Designing a minibinder against a macrophage infectivity potentiator-related protein

The target is a macrophage infectivity potentiator-related protein from Pseudomonadota, and the sequence used may be just one domain of it.

Target sequence: MRCSIKAASAPNSLEAINLSVSEATGCDYCLAAHTLMAKKAGFSSEQIHALRRGEYAEEMQLDALVKFAQTLVTTTGTLPEADVAALRNAGFSDQQVIEIISAISAILFTNMVNRVNDTVVDFPKAD

The binder has 72 residues, forming an N-terminal loop and two helices.

Starting binder: SHFNMPEDDLAERLEMLAGLFLEMMEEVARVLEEFKDDSSKAGKREQFRKIDQAKLVYMAKVHAVTEEFENR

The two are predicted to dock like this:
């Protein structure tokens, strides 16, 4: 195994993006479901709350991912260069940045589908 | 800010990703149609699971494309 840098599609990276974007868009069903998935993947409740806030101070790559994801989905206009640079400083290549954008796009799409479909929460609610 | 890659590679990368995203959207649409008349709790959970699986399949394919372009 040569790569010490997590792929943007790694299970923990995807759940971090899913949680942070679902929080920002307010998809309650998505938050409840992805909280369960994140717990099964080994995230503690405290770690999940941090990811939902767009933070993950204990690990540089996930921290950069969730900060980037929440900024991209909540703001308008051109992203500040520093925000993109933070991903590169965390070790993500330009190809991986495209992969990150792809992951954000996927969760945004399904967040909006669920919000339009008025999906009722039937999992334990995210606390 | 501009991605630091050859212009032809970027265009090819984006075309491949657009196709993969379309495949995911088609699967989501199929799942929504499958469950359109099922408002049960079990049906809604299965619908979510299948939609989530469509995202995972999409991301697995996106990752494979990432690895291909990393090796150029």
């Amino acid at each position: 195994m040569r790569c010490s840098i997590k792929a943007a599609s790694a299970p923990n990276s995807l759940e971090a993006i899913n949680l942070s974007v679902s929080e920002a868009t307010g998809c309650d069903y998505c938050l409840a479901a992805h909280t369960l998935m994140a717990k099964k993947a080994g995230f503690s409740s405290e770690q999940i709350h941090a990811l939902r806030r767009g933070e993950y101070a204990e690990e540089m790559q996930l921290d950069a991912l969730v900060k980037f994801a929440q900024t991209l989905v909540t703001t308008t206009g051109t992203l500040p260069e520093a925000d993109v640079a933070a991903l590169r400083n965390a070790g993500f290549s330009d190809q991986q940045v495209i992969e990150i954008i792809s992951a954000i796009s996927a969760i945004l799409f399904t967040n909006m589908v669920n919000r339009v479909n008025d999906t009722v929460v039937d999992f334990p609610k995210a606390d | 800010s501009h991605f630091n890659m050859p212009e032809d590679d970027l265009a090819e990368r984006l075309e491949m990703l657009a196709g993969l995203f379309l495949e995911m959207m088609e699967e989501v649409a199929r799942v929504l149609e499958e469950f359109k008349d099922d408002s049960s709790k079990a049906g809604k959970r299965e619908q979510f699971r299948k939609i989530d699986q469509a995202k995972l399949v999409y991301m697995a394919k996106v990752h494979a494309v990432t690895e291909e372009f990393e090796n150029r």

The site is mostly helical. Its backbone is the target stretch from D94 to V113, polar at one end, with Q95 and E99, and more hydrophobic toward A106 and F109. Target Y29, A33 and M37 form a neighboring patch, and loops bring in target S9, D122 and F123.

All structures and binding changes here come from computational prediction, and none has been observed in an experiment. Each step makes two mutations in the parent sequence, meaning the best design so far, and is compared with it. Residues are the binder's unless identified as the target's.

1. Q: Loop residue F3 lies against target D94, V97 and I98, while K55 in helix 2 touches target A106 and hydrogen-bonds to target T110. What do F3K and K55H do? A: The pair is predicted to be deleterious, so the parent sequence stays. The variant cannot be placed reliably on the target, which leaves its contacts unknown. Lysine may suit the nonpolar patch poorly, or histidine may lack reach.

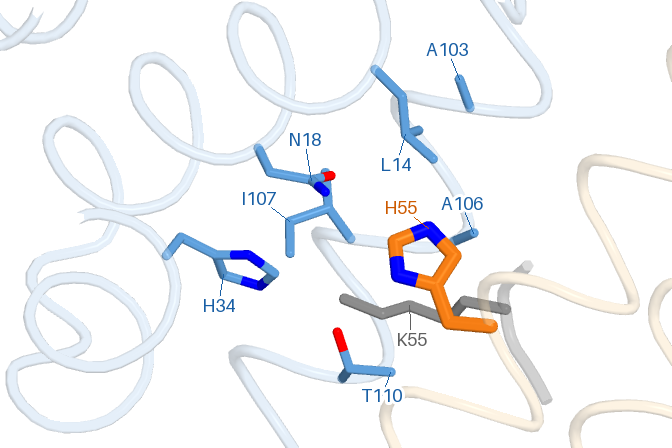
K55H near target H34, A106 and T110, with the old side chain gray, the new one orange and target residues blue. Throughout, dashed lines are the polar contacts of just the one model drawn; the discussion ignores those that don't recur across predictions.

2. Q: R13 in helix 1 hydrogen-bonds to target Q95 and rests on target I98, and I51 in helix 2 touches target T110. How do R13A and I51P fare? A: They are predicted to be neutral and are not kept. Neither new residue holds a steady contact, although H63 now leans on target E99. The original contacts appear dispensable here, and even a helical proline is tolerated.

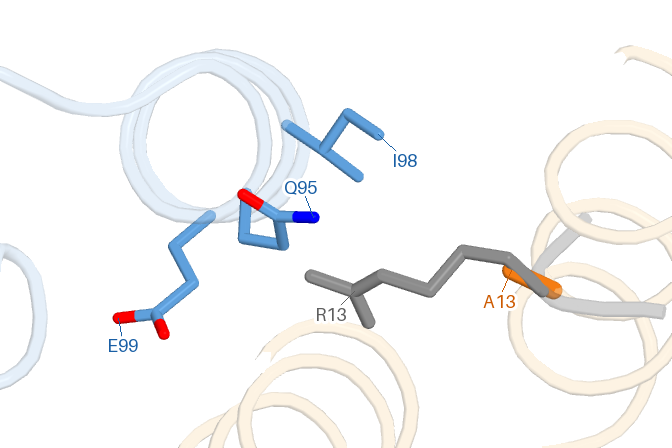
R13A beside target Q95, I98 and E99.

3. Q: Late in helix 2, H63 hydrogen-bonds to target S9 and E99, while E70 bonds to target S93 and touches target Q95. What about H63R with E70T? A: Again the change is predicted to be neutral, and the parent sequence stands. R63 keeps only the bond to target S9, and T70 just grazes target Q95. These polar contacts may be worth little, since water can satisfy exposed groups too.

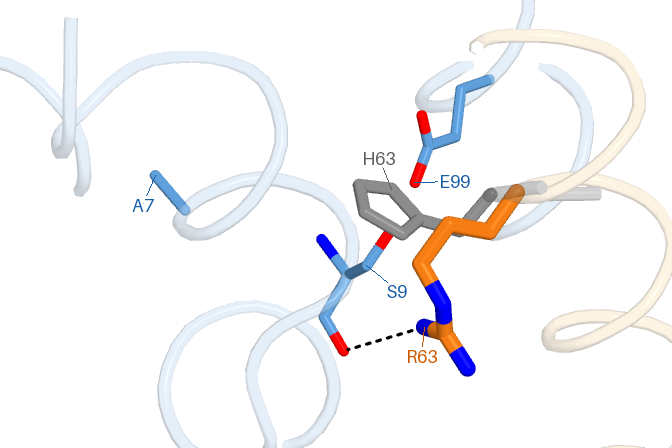
H63R with target A7, S9 and E99.

4. Q: M25 in helix 1 sits on target F109, and E70 contacts target S93 and Q95. What follows from M25W and E70P? A: This step is predicted to be deleterious and is dropped. No dependable binding arrangement emerges, so contacts cannot explain it. Tryptophan could crowd target F109, or proline could distort the end of the helix.

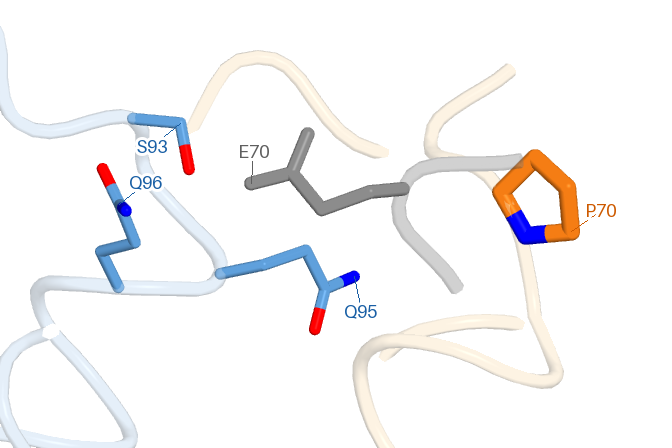
E70P laid onto the parent's pose, near target S93, Q95 and Q96.

5. Q: In helix 1, R13 bonds to target Q95 and touches target I98, whereas L22 has no regular target partner. What happens with R13Q and L22A? A: The combination is predicted to be beneficial and becomes the parent sequence. Q13 only brushes target Q95 and I98, and A22 has no steady contact. Elsewhere, F48 reaches target F123, but R45 loses its salt bridge to target D122. The contacts offer no clear explanation for the gain.

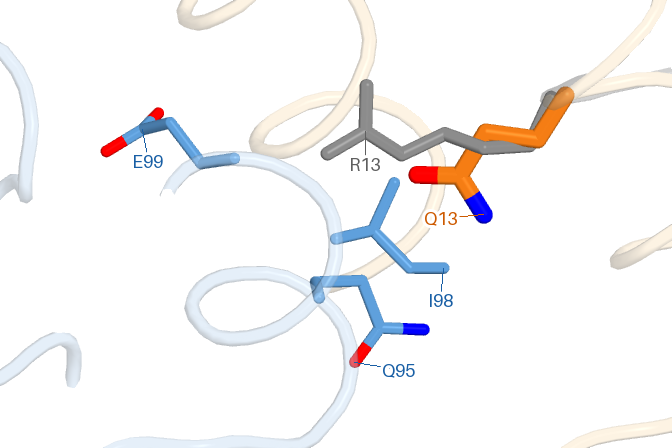
R13Q next to target Q95, I98 and E99.

6. Q: Early in helix 2, K44 touches target D122 and R45 touches target F123. How does the binder respond to K44M and R45Y? A: The mutations are predicted to be deleterious and are discarded. M44 meets target V120 and D122, and Y45 stays on target F123, so packing survives. Removing two positive charges near an acidic target loop may be the cost.

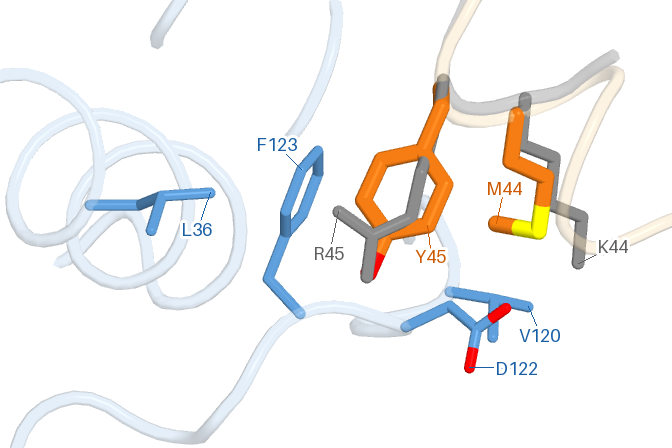
K44M and R45Y near target V120, D122 and F123.

7. Q: H2 in the loop has no lasting target contact, and L17 in helix 1 skims target I98 and S102. What do H2P and L17D bring? A: Together they are predicted to be strongly beneficial, and both are carried forward. P2 rests on target V84 while its backbone hydrogen-bonds to target R88, and D17 bonds to target S102. L10 now reaches target I98, and Q13 bonds to the backbone of target Q95. Proline may stiffen the loop and aspartate may give the serine hydroxyl a better partner, but their shares cannot be separated.

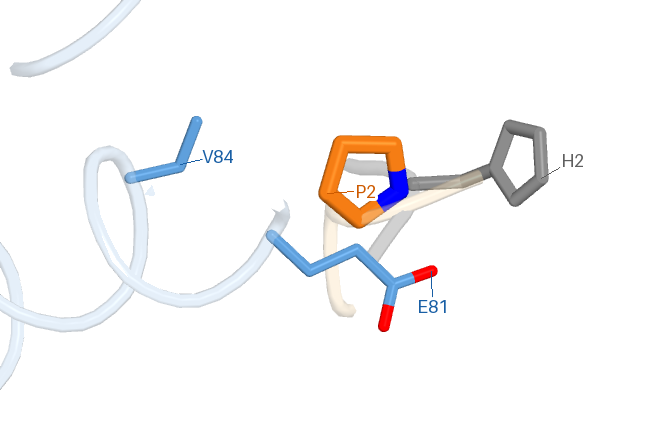
H2P beside target E81 and V84.

8. Q: K44 now lightly touches target Y29, D118 and V120, while M59 in helix 2 fits against target S9, L14 and A103. What is the effect of K44W with M59I? A: It is predicted to be strongly deleterious, and neither is kept. W44 hardly reaches target N117, and I59 loses target L14. D17 also loses its bond, and F21 and M24 leave target F109. A shorter, branched residue at 59 or a bulky one at 44 may disturb how the helices sit.

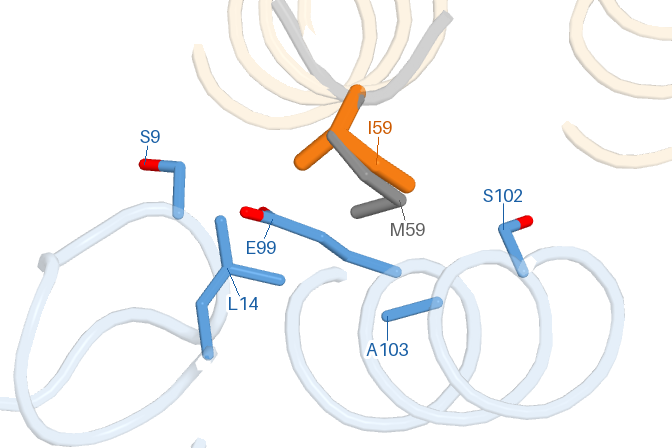
M59I among target S9, L14 and A103.

9. Q: In the loop, F3 covers target D94, V97 and I98, and M5 touches target Q95 and I98. Where do F3Y and M5S lead? A: The result is predicted to be deleterious, leaving the parent sequence in place. Neither replacement keeps a steady contact, and the backbone bonds from P2 to target R88 and from N4 to target D94 disappear. Nonpolar side chains probably hold this loop down so that its backbone can bond.

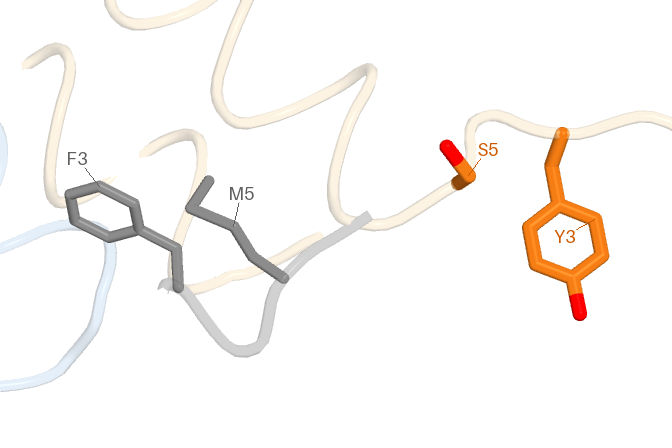
F3Y and M5S, with the old binder laid onto the new pose and no target residue close enough to draw.

10. Q: F48 in helix 2 nestles against target Y29, C30, A33 and N114, and H63 touches target S9 and bonds to target E99. How do F48H and H63R compare with them? A: The pair is predicted to be deleterious and is set aside. H48 keeps target Y29 and bonds to target N114 but loses target C30 and A33. R63 touches only target A7. Since H63R belonged to a neutral pair in an earlier parent, lost nonpolar packing at 48 is the likelier cause.

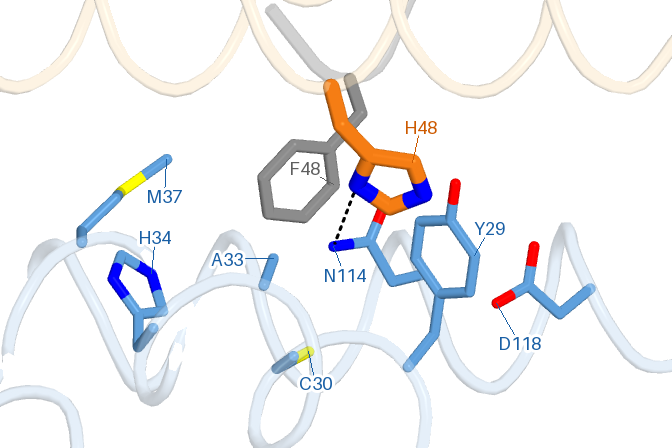
F48H with target Y29, C30, A33 and N114.

11. Q: Q13 bonds to the backbone of target Q95 and touches target I98, while F48 occupies the patch around target Y29. What if Q13Y accompanies F48H? A: This version is predicted to be strongly deleterious and is not adopted. Y13 retains only target I98, and H48 only target Y29, while M5 and L10 lose target I98. The drop exceeds that of step 10, suggesting that tyrosine adds a penalty, perhaps by crowding its neighbors.

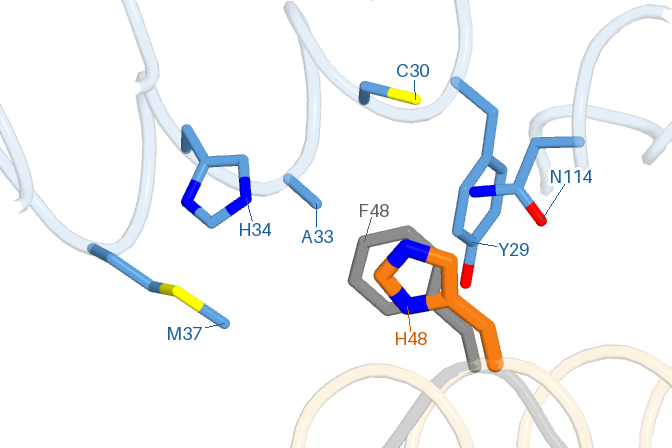
F48H near target Y29, C30, A33 and M37.

12. Q: K55 now hydrogen-bonds to target H34 and touches target A106, and F69, late in helix 2, grazes target Q95. What comes of K55R and F69I? A: The step is predicted to be beneficial, giving a new parent sequence. R55 bonds to target N18 and lies along target A106 and I107, while I69 settles on target Q95. V28 gains target V113, and K44 bonds to the backbone of target N117. Arginine's reach and isoleucine's closer fit could each contribute.

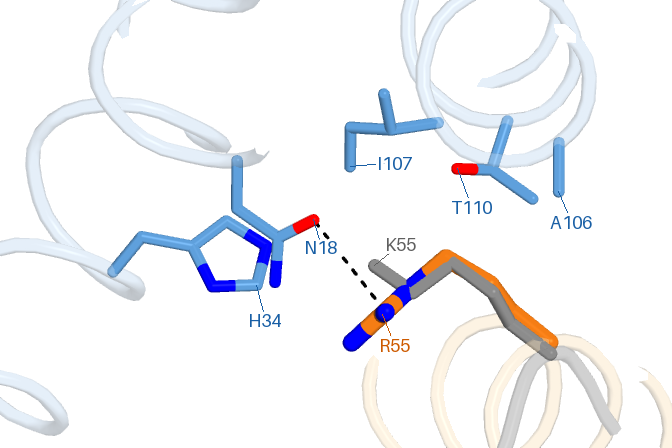
K55R among target N18, H34, A106 and I107.

13. Q: R45 rests on target F123, and R55 bonds to target N18 while touching target A106 and I107. What do R45K and R55L change? A: They are predicted to be strongly deleterious, so both arginines stay. K45 still touches target F123. L55 lies against target L14, A106, I107 and T110 but cannot bond to target N18. The conservative change at 45 seems the lesser suspect, and extra packing apparently does not replace the polar tip at 55.

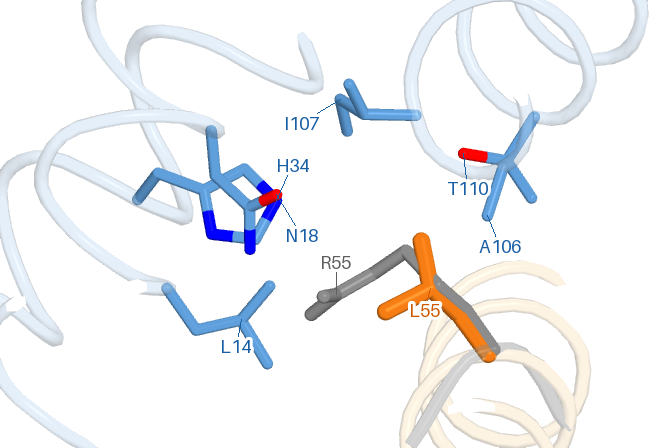
R55L beside target L14, N18, A106, I107 and T110.

14. Q: The backbone of loop residue N4 bonds to target D94, and L10 in helix 1 leans on target I98. How do N4Y and L10E turn out? A: The outcome is predicted to be strongly deleterious, and the parent sequence is retained. Y4 has no steady contact, and E10 still touches target I98 but brings its negative charge close to target D94. M5 loses target Q95 and I98, and R55 loses its bond. Charge repulsion and a loosened loop are plausible causes.

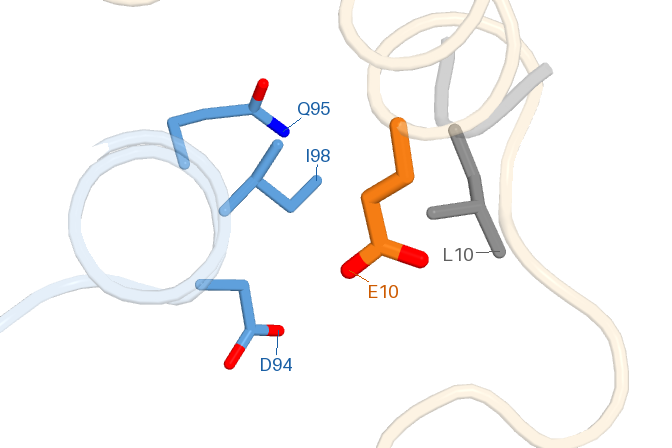
L10E near target D94, Q95 and I98.

15. Q: F21 in helix 1 lies across target S105, A106 and F109, and F48 meets target Y29, C30, A33 and N114. What results from F21W and F48Q? A: These mutations are predicted to be strongly deleterious and are dropped. W21 keeps the same partners, but D17, M24 and V28 each lose a contact, as though the larger ring displaces helix 1. Q48 bonds to target N114 yet gives up target C30 and A33, much as histidine does.

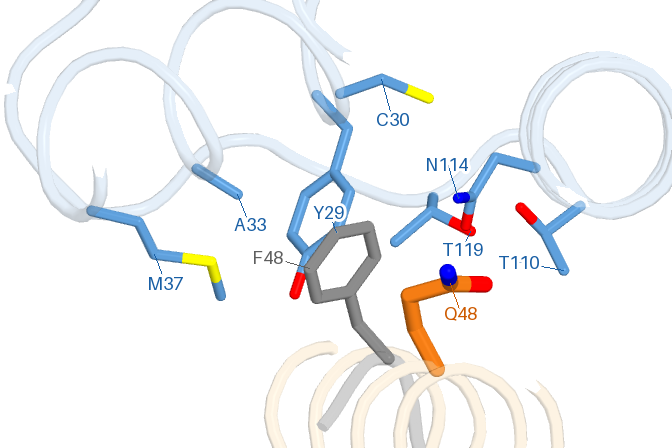
F48Q with target Y29, C30, A33 and N114.

16. Q: With the same phenylalanines facing target F109 and Y29, respectively, what do F21Q and F48V do? A: This pair is predicted to be deleterious, and the parent sequence is unchanged. Q21 trades its packing for a hydrogen bond to target S105. V48 touches target Y29 and N114 but misses target C30 and A33. Nonpolar character alone may not suffice at 48, where size also seems to matter.

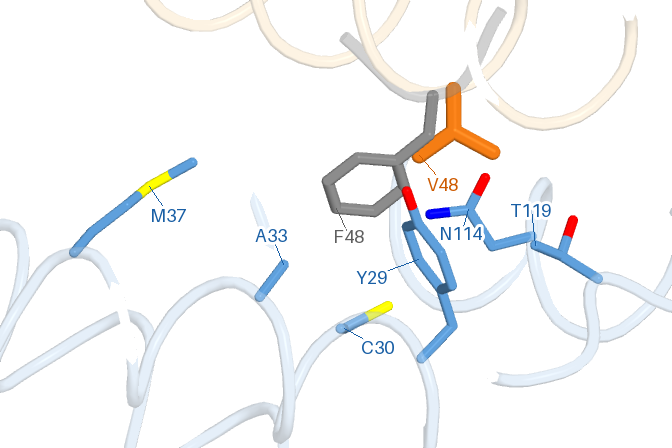
F48V near target Y29, C30, A33 and N114.

17. Q: L32 in helix 1 touches target V113, and E67 in helix 2 has no consistent target contact. What about L32F and E67L? A: The change is predicted to be deleterious and is not kept. F32 adds target N117, but V28 loses target V113, and L67 finds no steady partner. The rigid ring may crowd its neighbor, or an exposed leucine may be unfavorable, though the contacts settle neither possibility.

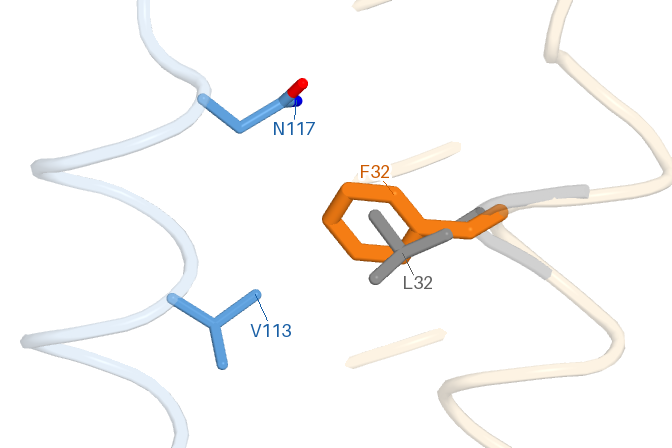
L32F beside target V113 and N117.

18. Q: F3 sits on target D94, V97 and I98, while T66 in helix 2 touches target Q95 and Q96 and bonds to target E99. How do F3M and T66R perform? A: They are predicted to be strongly deleterious, and the parent sequence stays. Both keep their partners, and R66 even forms a salt bridge with target E99, so the contacts do not account for the loss. Methionine may anchor less firmly, or arginine may be too bulky here.

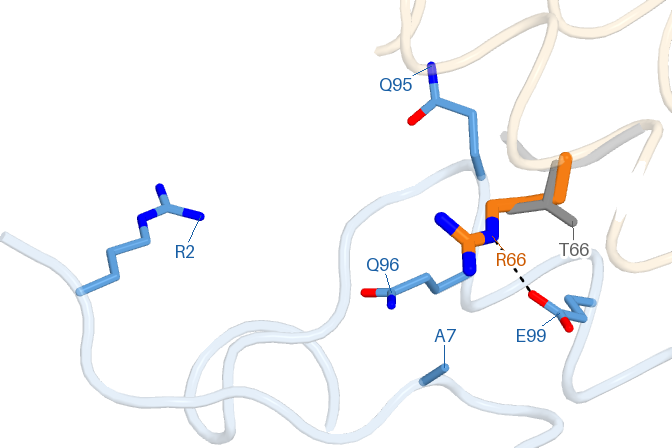
T66R with target Q95, Q96 and E99.

19. Q: L32 touches target V113, and R45 touches target F123. What happens with L32M and R45G? A: The pair is predicted to be neutral and is not carried forward. M32 reaches target V113 and N117, while G45 only brushes target Y29. Flexible methionine may fit more easily than phenylalanine, and the side chain at 45 seems to contribute little, unless the two effects cancel.

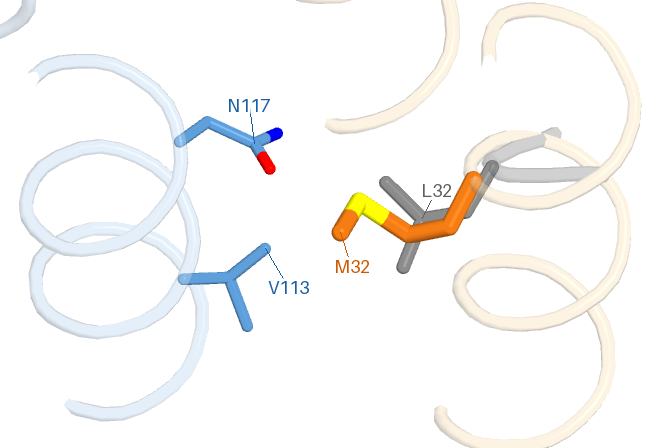
L32M next to target V113 and N117.

The best design overall comes from step 12 and carries H2P, R13Q, L17D, L22A, K55R and F69I. It is predicted to bind far better than the starting design, with a confidently modelled interface.

Final binder: SPFNMPEDDLAEQLEMDAGLFAEMMEEVARVLEEFKDDSSKAGKREQFRKIDQARLVYMAKVHAVTEEIENR

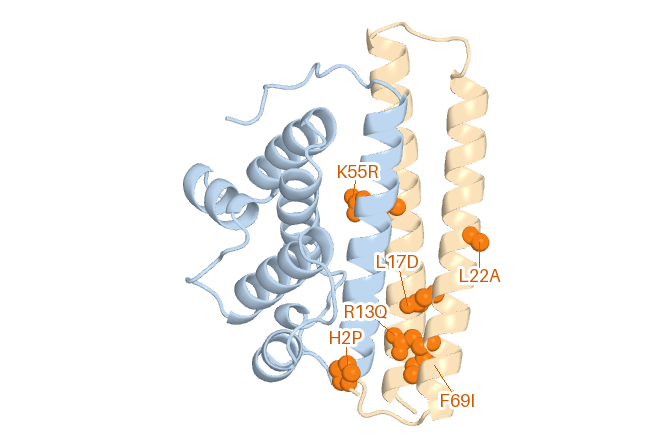
The whole final complex, with the target pale blue, the binder pale orange and side chains that differ from the start as orange spheres.

What does this target want from a binder? Because mutations come in pairs, individual preferences remain inferences. The predictions favor a nonpolar cluster of F3, M5 and L10 around target I98, with the backbones of P2 and N4 bonding to target R88 and D94. They favor phenylalanine at 21, joined by M24, M25 and V28 over target F109, and another at 48 that reaches target Y29, C30 and A33. An unbranched methionine at 59 appears to suit target L14 and A103.

Among polar residues, the predictions favor glutamine at 13 by target Q95, aspartate at 17 for target S102, a long hydrogen-bond donor such as arginine at 55 for target N18, and compact threonine at 66 by target E99. Positions 45, 51, 63 and 70 look more forgiving.

They disfavor negative charge beside target D94, polar replacements for the nonpolar anchors, and larger aromatic side chains at 13, 21, 25 and 32. A new hydrogen bond or salt bridge does not guarantee better predicted binding, especially when it comes at the expense of well-fitted packing.